Engineer: The surface our nanobody covers combines beta strands, a helical flank and nearby loops, with hydrophobic side chains among polar ones. It belongs to an ABM domain-containing protein from the Terrabacteria group.

The target sequence is: MNVMMVRAKVKPESASEAEAATRRMFSALNEARPVGVHYASCKLADGVTFVALVALEDPANNPLPSIPEWVAFQESLEAWRAAPPAFEQLTVVGSYGFF

The starting binder is: QVQLVESGGGSVQAGGSLRLSCAASGTTGSLQALGWFRQAPGKEREGVAALNKGSGRTYYADSVKGRFTVSLDNAKNTVYLQMNSLKPEDTALYYCAAPYWFFGTGLYEGLYYYWGQGTQVTVSA

Here is the predicted structure of the unmutated complex.
């Protein structure tokens, strides 16, 4: 299973807005329950760095673009970011209770 | 599977123009972005331009803004890079790239999974 790891540092003045948008996105994901999506977002202790893992069981049928709150989050990230975000494709070498 | 084939590279004098093409084939129905990257000898590969297919939004590296234009021909499933006012420092192997699955559009190499073999652009003084 392929996992996208995202690391994004936001401007301090945007941190509350970025977290609120993240919470709205996860509320929408929990309601829609898209099949085959594994998604978590965490904030580091610095209050401004977000790290996310996103995995699709079937990448050919990605349901995320059909979720408006995910699209809105993606469109807003450029305005919040303090630095270029990091995107890395990961291969799962082990999982417990997560994937 | 997605296959990407670049074409249109060549040699040109400084100040000249070239137009690169990237033809996508295979299971392209889920492609929502395409990026152009380049690698000069002895340097790291860098993002040049990108296109969000759905919105039409474009992204450019600062070094090429105003000189390069990325565009899409939906009918041919082909993306173009028009390169004007070329400089010797634009000399590089140019790649097109596409995501395995859409997670945004930009000049970040990690967004892209499928890569063409590249087309050489050489700009002489």
């Amino acid at each position: 299973m392929n996992v996208m790891m995202v690391r994004a540092k936001v401007k301090p003045e945007s941190a509350s807005e970025a977290e609120a948008a993240t919470r709205r996105m996860f509320s929408a994901l929990n309601e829609a329950r898209p099949v085959g999506v594994h998604y978590a977002s965490c904030k580091l202790a610095d209050g401004v760095t977000f790290v996310a893992l996103v995995a699709l069981e079937d990448p050919a049928n990605n349901p995320l673009p059909s979720i408006p709150e995910w699209v809105a989050f993606q469109e807003s990230l450029e305005a919040w970011r303090a630095a270029p975000p990091a995107f890395e494709q990961l291969t799962v070498v082990g999982s417990y209770g997560f994937f | 599977q997605v296959q990407l084939v670049e074409s249109g590279g060549g040699s040109v004098q400084a100040g000249g123009s070239l137009r690169l093409s990237c033809a996508a084939s295979g299971t392209t129905g889920s492609l929502q972005a395409l990026g152009w990257f380049r690698q000069a000898p002895g340097k790291e590969r860098e993002g040049v331009a990108a296109l969000n297919k759905g919105s039409g939004r474009t992204y450019y590296a600062d070094s090429v803004k105003g000189r390069f234009t990325v565009s899409l021909d939906n009918a041919k499933n082909t993306v173009y890079l028009q390169m004007n006012s070329l400089k010797p420092e634009d000399t590089a192997l140019y790649y097109c790239a596409a995501p395995y699955w859409f997670f945004g559009t930009g000049l970040y190499e990690g967004l892209y999974y499928y890569w063409g073999q590249g087309t050489q652009v050489t700009v002489s003084a």

Analyst: Plausible as they may be, all the structures and binding effects here are computed, not measured. Numbering runs sequentially along each chain, without an antibody scheme. The binder starts out relying on CDR3, whose F103 lies against target M4, V6, V54, W70 and F87.

Engineer: The first round makes Y100L and W101I in CDR3. Both old rings touch target P59, and W101 also meets M4, V54 and L56. How do these substitutions alter the interaction?

Analyst: The predicted interaction is enhanced, making this the current lead. L100 touches target N2 and P59, and I101 touches N2, V3 and L56. Binder F103 and Y113 gain target Y39 and Q89, respectively. Smaller hydrophobic side chains may let the loop settle better, though neither substitution is isolated.

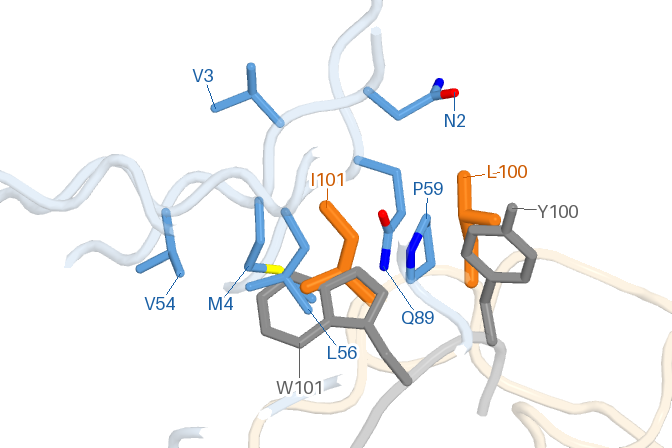
Y100L and W101I, with old side chains gray, new ones orange and target residues blue, including N2, L56 and P59. Only one of the repeated predictions is pictured each time, with dashes for its possible hydrogen bonds; the discussion ignores those that don't recur across predictions.

Engineer: In CDR1, S30 rests against target A60. If S30G were made, would binding suffer?

Analyst: No, predicted binding improves, and the substitution is kept. G30 has no lasting contact, but binder I101 trades target N2 and V3 for V54 and W70. The binder backbone gains a hydrogen bond from G104 to target Q74 and loses that from F102 to target N62. The benefit may come indirectly, through a shift in CDR3.

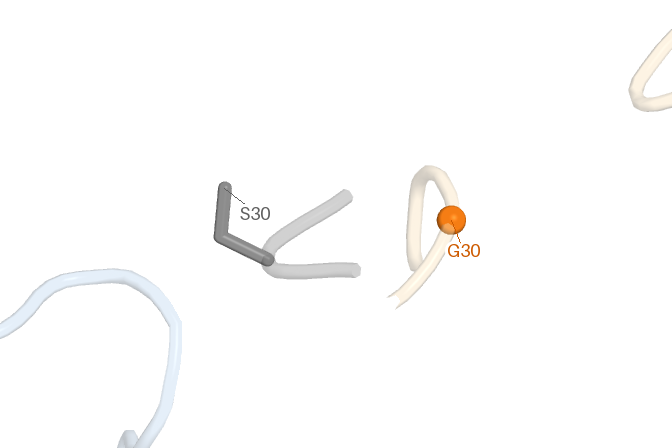
S30G, with the old binder overlaid on the new pose and no target residue near enough to show.

Engineer: Binder L111 touches target M4 and F87, and its backbone hydrogen-bonds to Q89. How does L111Y look for binding?

Analyst: Very poor; predicted binding deteriorates sharply, so leucine stays. The variant has no reliable placement on the target. Tyrosine's larger ring and polar tip probably fit badly against this hydrophobic patch.

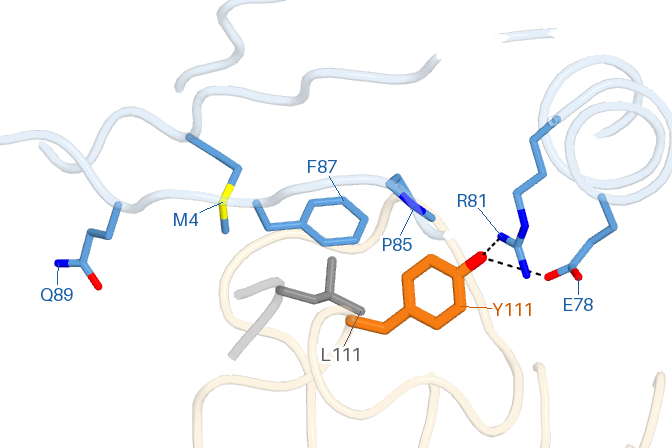
L111Y beside target M4, F87 and Q89.

Engineer: This round combines G30L, G54A in CDR2 and Y113N in CDR3. Neither glycine has a steady partner, while Y113 touches target N2 and Q89. What happens to the interaction?

Analyst: It is predicted to strengthen, and all three join the current lead. L30 meets target P59 and A60, N113 hydrogen-bonds to target Q89, and A54 makes no steady contact. Binder F103 exchanges target M4 for L77. Added packing and the pairing of amides could both help, but their contributions cannot be separated.

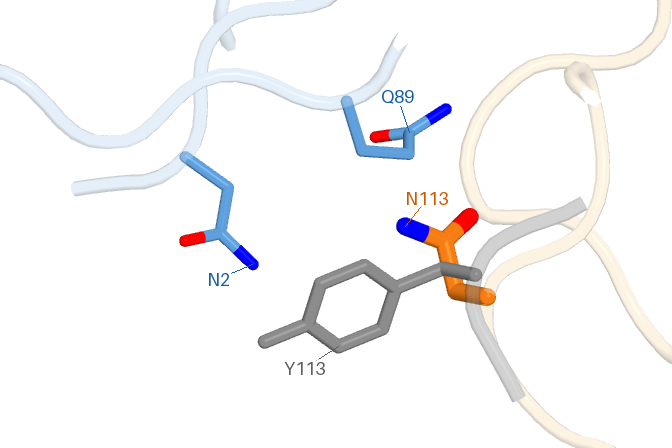
Y113N with target N2 and Q89.

Engineer: Binder G29 grazes target A60, L30 covers P59 and A60, and K53 in CDR2 has no regular contact. Would binding suffer with G29S, L30G and K53R?

Analyst: No, it is expected to hold about steady, and the current lead stands. S29 and R53 find no stable partner, and G30 only brushes target A60. Binder F103 loses target L77, but binder Q32 reaches target P65, and both Q32 and the L100 backbone hydrogen-bond to target N62. These gains may offset the lost packing.

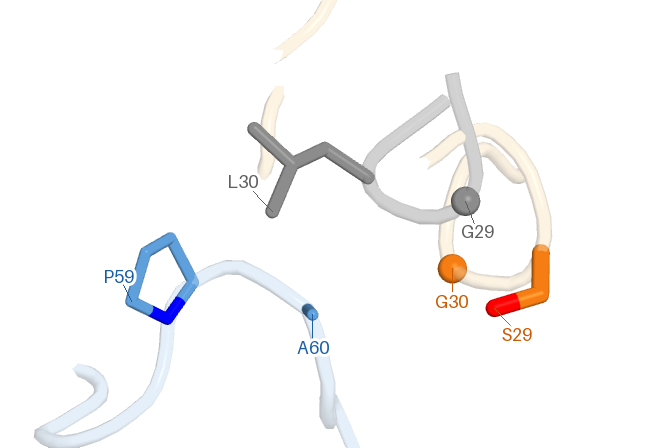
G29S and L30G near target P59 and A60.

Engineer: How do L30G and K53R look alone, again replacing the leucine on target P59 and A60 and the unengaged lysine?

Analyst: Poor; computed binding deteriorates, and neither is kept. Neither new residue holds a contact, and binder F103 swaps target F73 for V6. Only G29S separates this from the previous round, so that serine appears to compensate, even without a steady contact of its own.

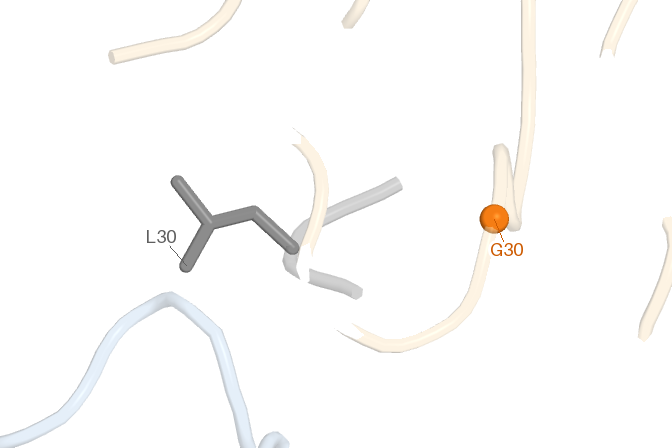
L30G, with the old binder overlaid on the new pose and no target residue within drawing range.

Engineer: Binder L100 lies on target P59, and N113 hydrogen-bonds to target Q89. How do L100F and N113D alter the interaction?

Analyst: The predicted interaction is greatly diminished, so both are dropped. No dependable structure emerges to show why. Phenylalanine might crowd the target loop, or aspartate might bring an unfavorable charge while removing a hydrogen-bond donor.

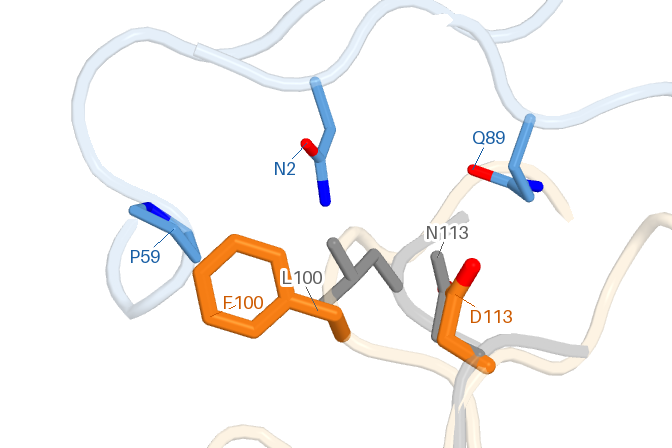
L100F and N113D, overlaid on the earlier pose, with target N2, P59 and Q89.

Engineer: Take G104R, Y108L and N113Y in CDR3. The G104 backbone hydrogen-bonds to target Q74, N113 to target Q89, and Y108 to target E78 while lying on P85 and F87. Would binding suffer?

Analyst: Yes, predicted binding suffers badly, and the current lead is unchanged. The bound arrangement is too uncertain to read. Earlier leads accommodate Y113, which casts more suspicion on the other substitutions without settling the matter.

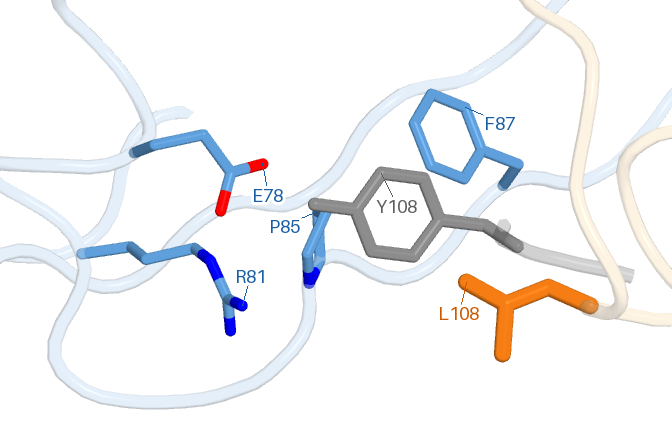
Y108L with target E78, R81, P85 and F87.

Engineer: How does Y108L look by itself, replacing the tyrosine on target E78, P85 and F87?

Analyst: Very poor; modelled binding falls steeply, with no trustworthy pose, and tyrosine stays. This substitution is enough to do the damage alone. Leucine is hydrophobic too, but the site probably needs a flat ring against proline and phenylalanine, a hydroxyl for glutamate, or both.

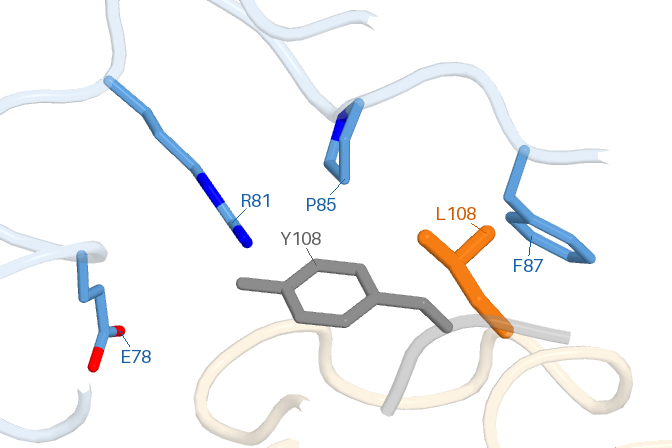
Y108L among target E78, R81, P85 and F87.

Engineer: Now consider G29S, L30G and P99A. Binder G29 skims target A60, L30 contacts P59 and A60, and P99 in CDR3 has no steady partner. How does the interaction change?

Analyst: It is enhanced in the prediction, and this becomes the current lead. S29 hydrogen-bonds to the backbone of target A60, while G30 lightly touches the loop from P59 to N62. Binder Q32 meets target P65, and the L100 backbone bonds to target N62. The same CDR1 pair gives no gain alongside K53R, so removing the proline may let the loops adjust, although retaining K53 could also matter.

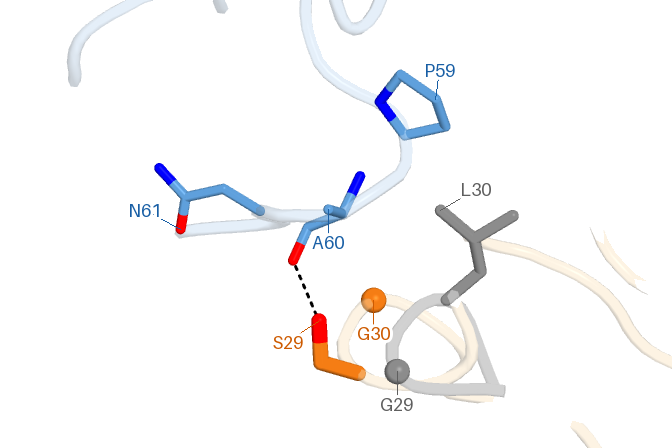
G29S and L30G beside target P59, A60 and N61.

Engineer: Binder S29 bonds to target A60, and the backbones of binder G104 and G110 bond to target Q74 and Q89, respectively. If S29K, G104P and G110V were made, would binding suffer?

Analyst: Yes, a large loss is predicted, and none carries forward. Without a credible pose, any could be responsible. Lysine removes serine's hydroxyl, proline lacks a backbone NH, and valine restricts a backbone that glycine leaves flexible.

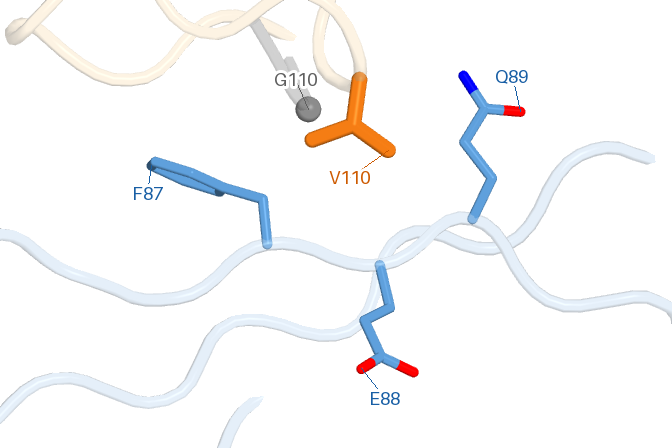
G110V with target F87, E88 and Q89.

Engineer: How do G110L, L111F and N113Q look? All three old residues hydrogen-bond to target Q89, and L111 also sits against target M4 and F87.

Analyst: Very poor; expected binding is far weaker, so the current lead stays. The new contacts cannot be assigned reliably. Every substitution adds bulk, which may disrupt the close approach to the target strand.

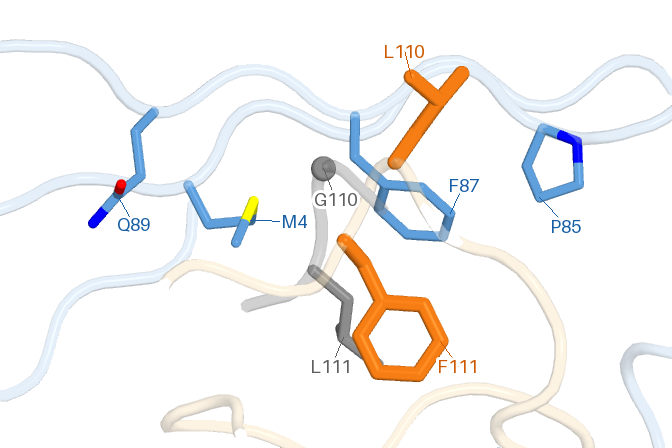
G110L and L111F near target M4, F87 and Q89.

Engineer: This round makes F102Y, Y108L and G110I. Binder F102 brushes target W70 and Q74, Y108 engages target E78, P85 and F87, and G110 bonds to target Q89. What is the effect on the interaction?

Analyst: It is predicted to be much diminished, and all three are discarded. Y102 still only brushes its neighbors, L108 retains just target F87, and I110 touches target F87 and Q89 without the hydrogen bond. Despite some gains elsewhere, binder L100 and I101 lose target N2 and M4, and binder G104 loses its bond to the Q74 backbone. Y108L is a likely contributor, given its effect alone.

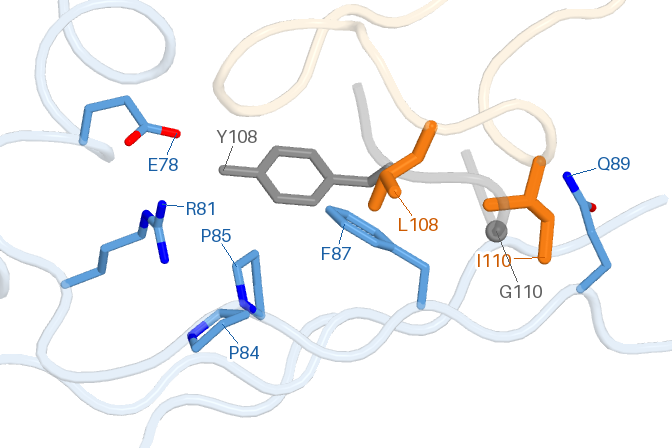
Y108L and G110I with target E78, P85, F87 and Q89.

Engineer: Would binding suffer with only G110V, at the glycine whose backbone bonds to target Q89?

Analyst: Yes, computed binding suffers heavily, so glycine remains. V110 keeps that bond and adds contact with target F87, and other gains include a bond from binder S55 to target E75. Yet binder L100 and I101 again lose target N2 and M4, and G104 loses a bond to target Q74. A side chain here may gain local packing at the cost of displacing the rest of CDR3.

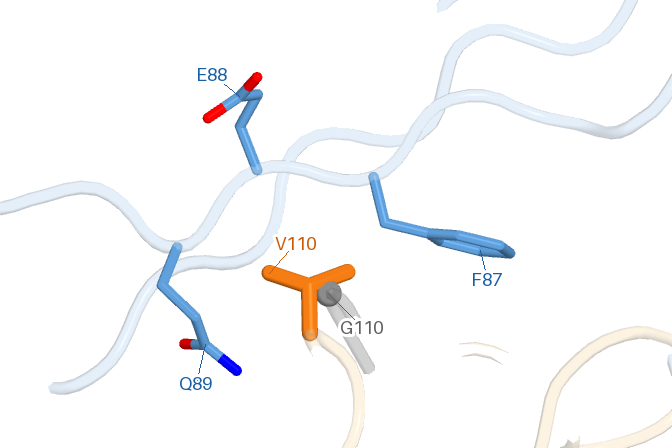
G110V beside target F87, E88 and Q89.

Engineer: Binder F103 nestles among target M4, W70, F73, Q74 and F87, while Y108 meets target E78, P85 and F87. How do F103R and Y108S look?

Analyst: Very poor; predicted binding drops sharply, no convincing complex emerges, and both rings stay. Arginine would put charge in a largely hydrophobic pocket, and serine would give up the ring's packing. Either could explain the loss.

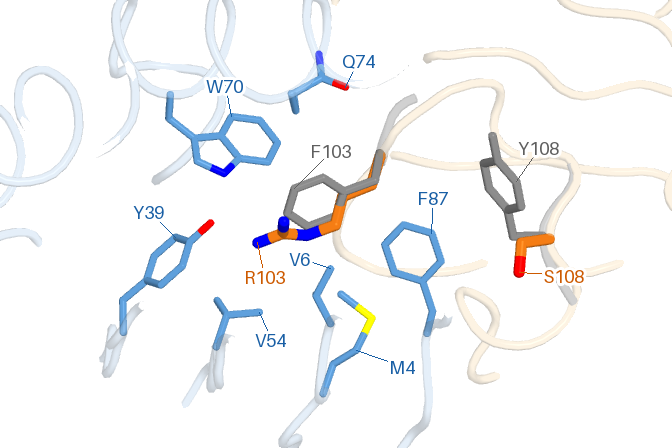
F103R and Y108S, overlaid on the earlier pose, with target M4, W70, Q74 and F87.

Engineer: Binder L100 touches target N2 and P59, with a backbone bond to N62. How does L100R alter the interaction?

Analyst: The modelled interaction is diminished, and leucine is retained. R100 keeps target P59 and the N62 bond but loses N2. A compact nonpolar side chain seems to suit this spot better than a long charged one.

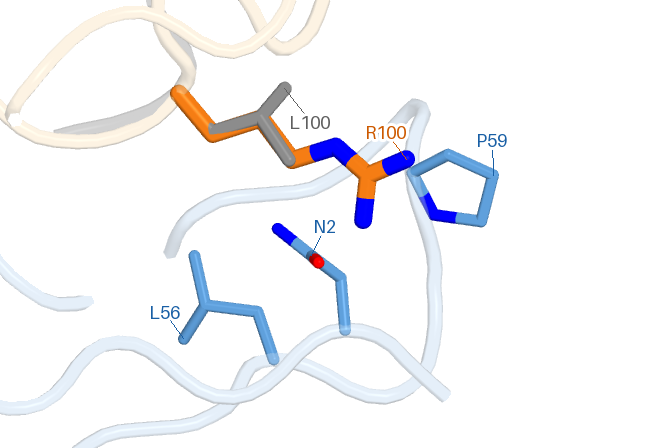
L100R with target N2, L56 and P59.

Engineer: Which design is best overall?

Analyst: The one carrying G29S, S30G, G54A, P99A, Y100L, W101I and Y113N. It is predicted to bind far better than the start, with a confidently modelled interface.

Its sequence is: QVQLVESGGGSVQAGGSLRLSCAASGTTSGLQALGWFRQAPGKEREGVAALNKASGRTYYADSVKGRFTVSLDNAKNTVYLQMNSLKPEDTALYYCAAALIFFGTGLYEGLYNYWGQGTQVTVSA

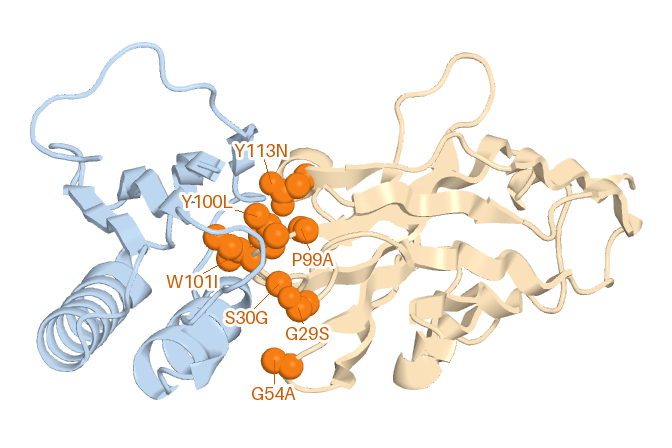
The whole final complex, with the target pale blue, the binder pale orange and side chains that differ from the start as orange spheres.

Engineer: What does this target want from a binder?

Analyst: The predictions favor a hydrophobic CDR3 with closely matched shapes. That means aliphatic L100 on target N2 and P59, I101 on target M4, V54, L56 and W70, and L111 on target M4 and F87. Aromatic F103 sits by target W70 and F73, and Y108 spans target E78, P85 and F87.

Around that core, they favor small or polar binder residues: glycines at 104 and 110 for backbone bonds to target Q74 and Q89, N113 for target Q89, and S29 beside G30 for the target's A60 loop. Binder R57 adds a salt bridge to target E75, though no round tests it.

The clearest predicted penalties come from single substitutions in the binder, so avoid leucine at 108, valine at 110, tyrosine at 111 and, less severely, arginine at 100. Charge at 103 and replacing G104 also look unfavorable, though that evidence comes only from combined substitutions.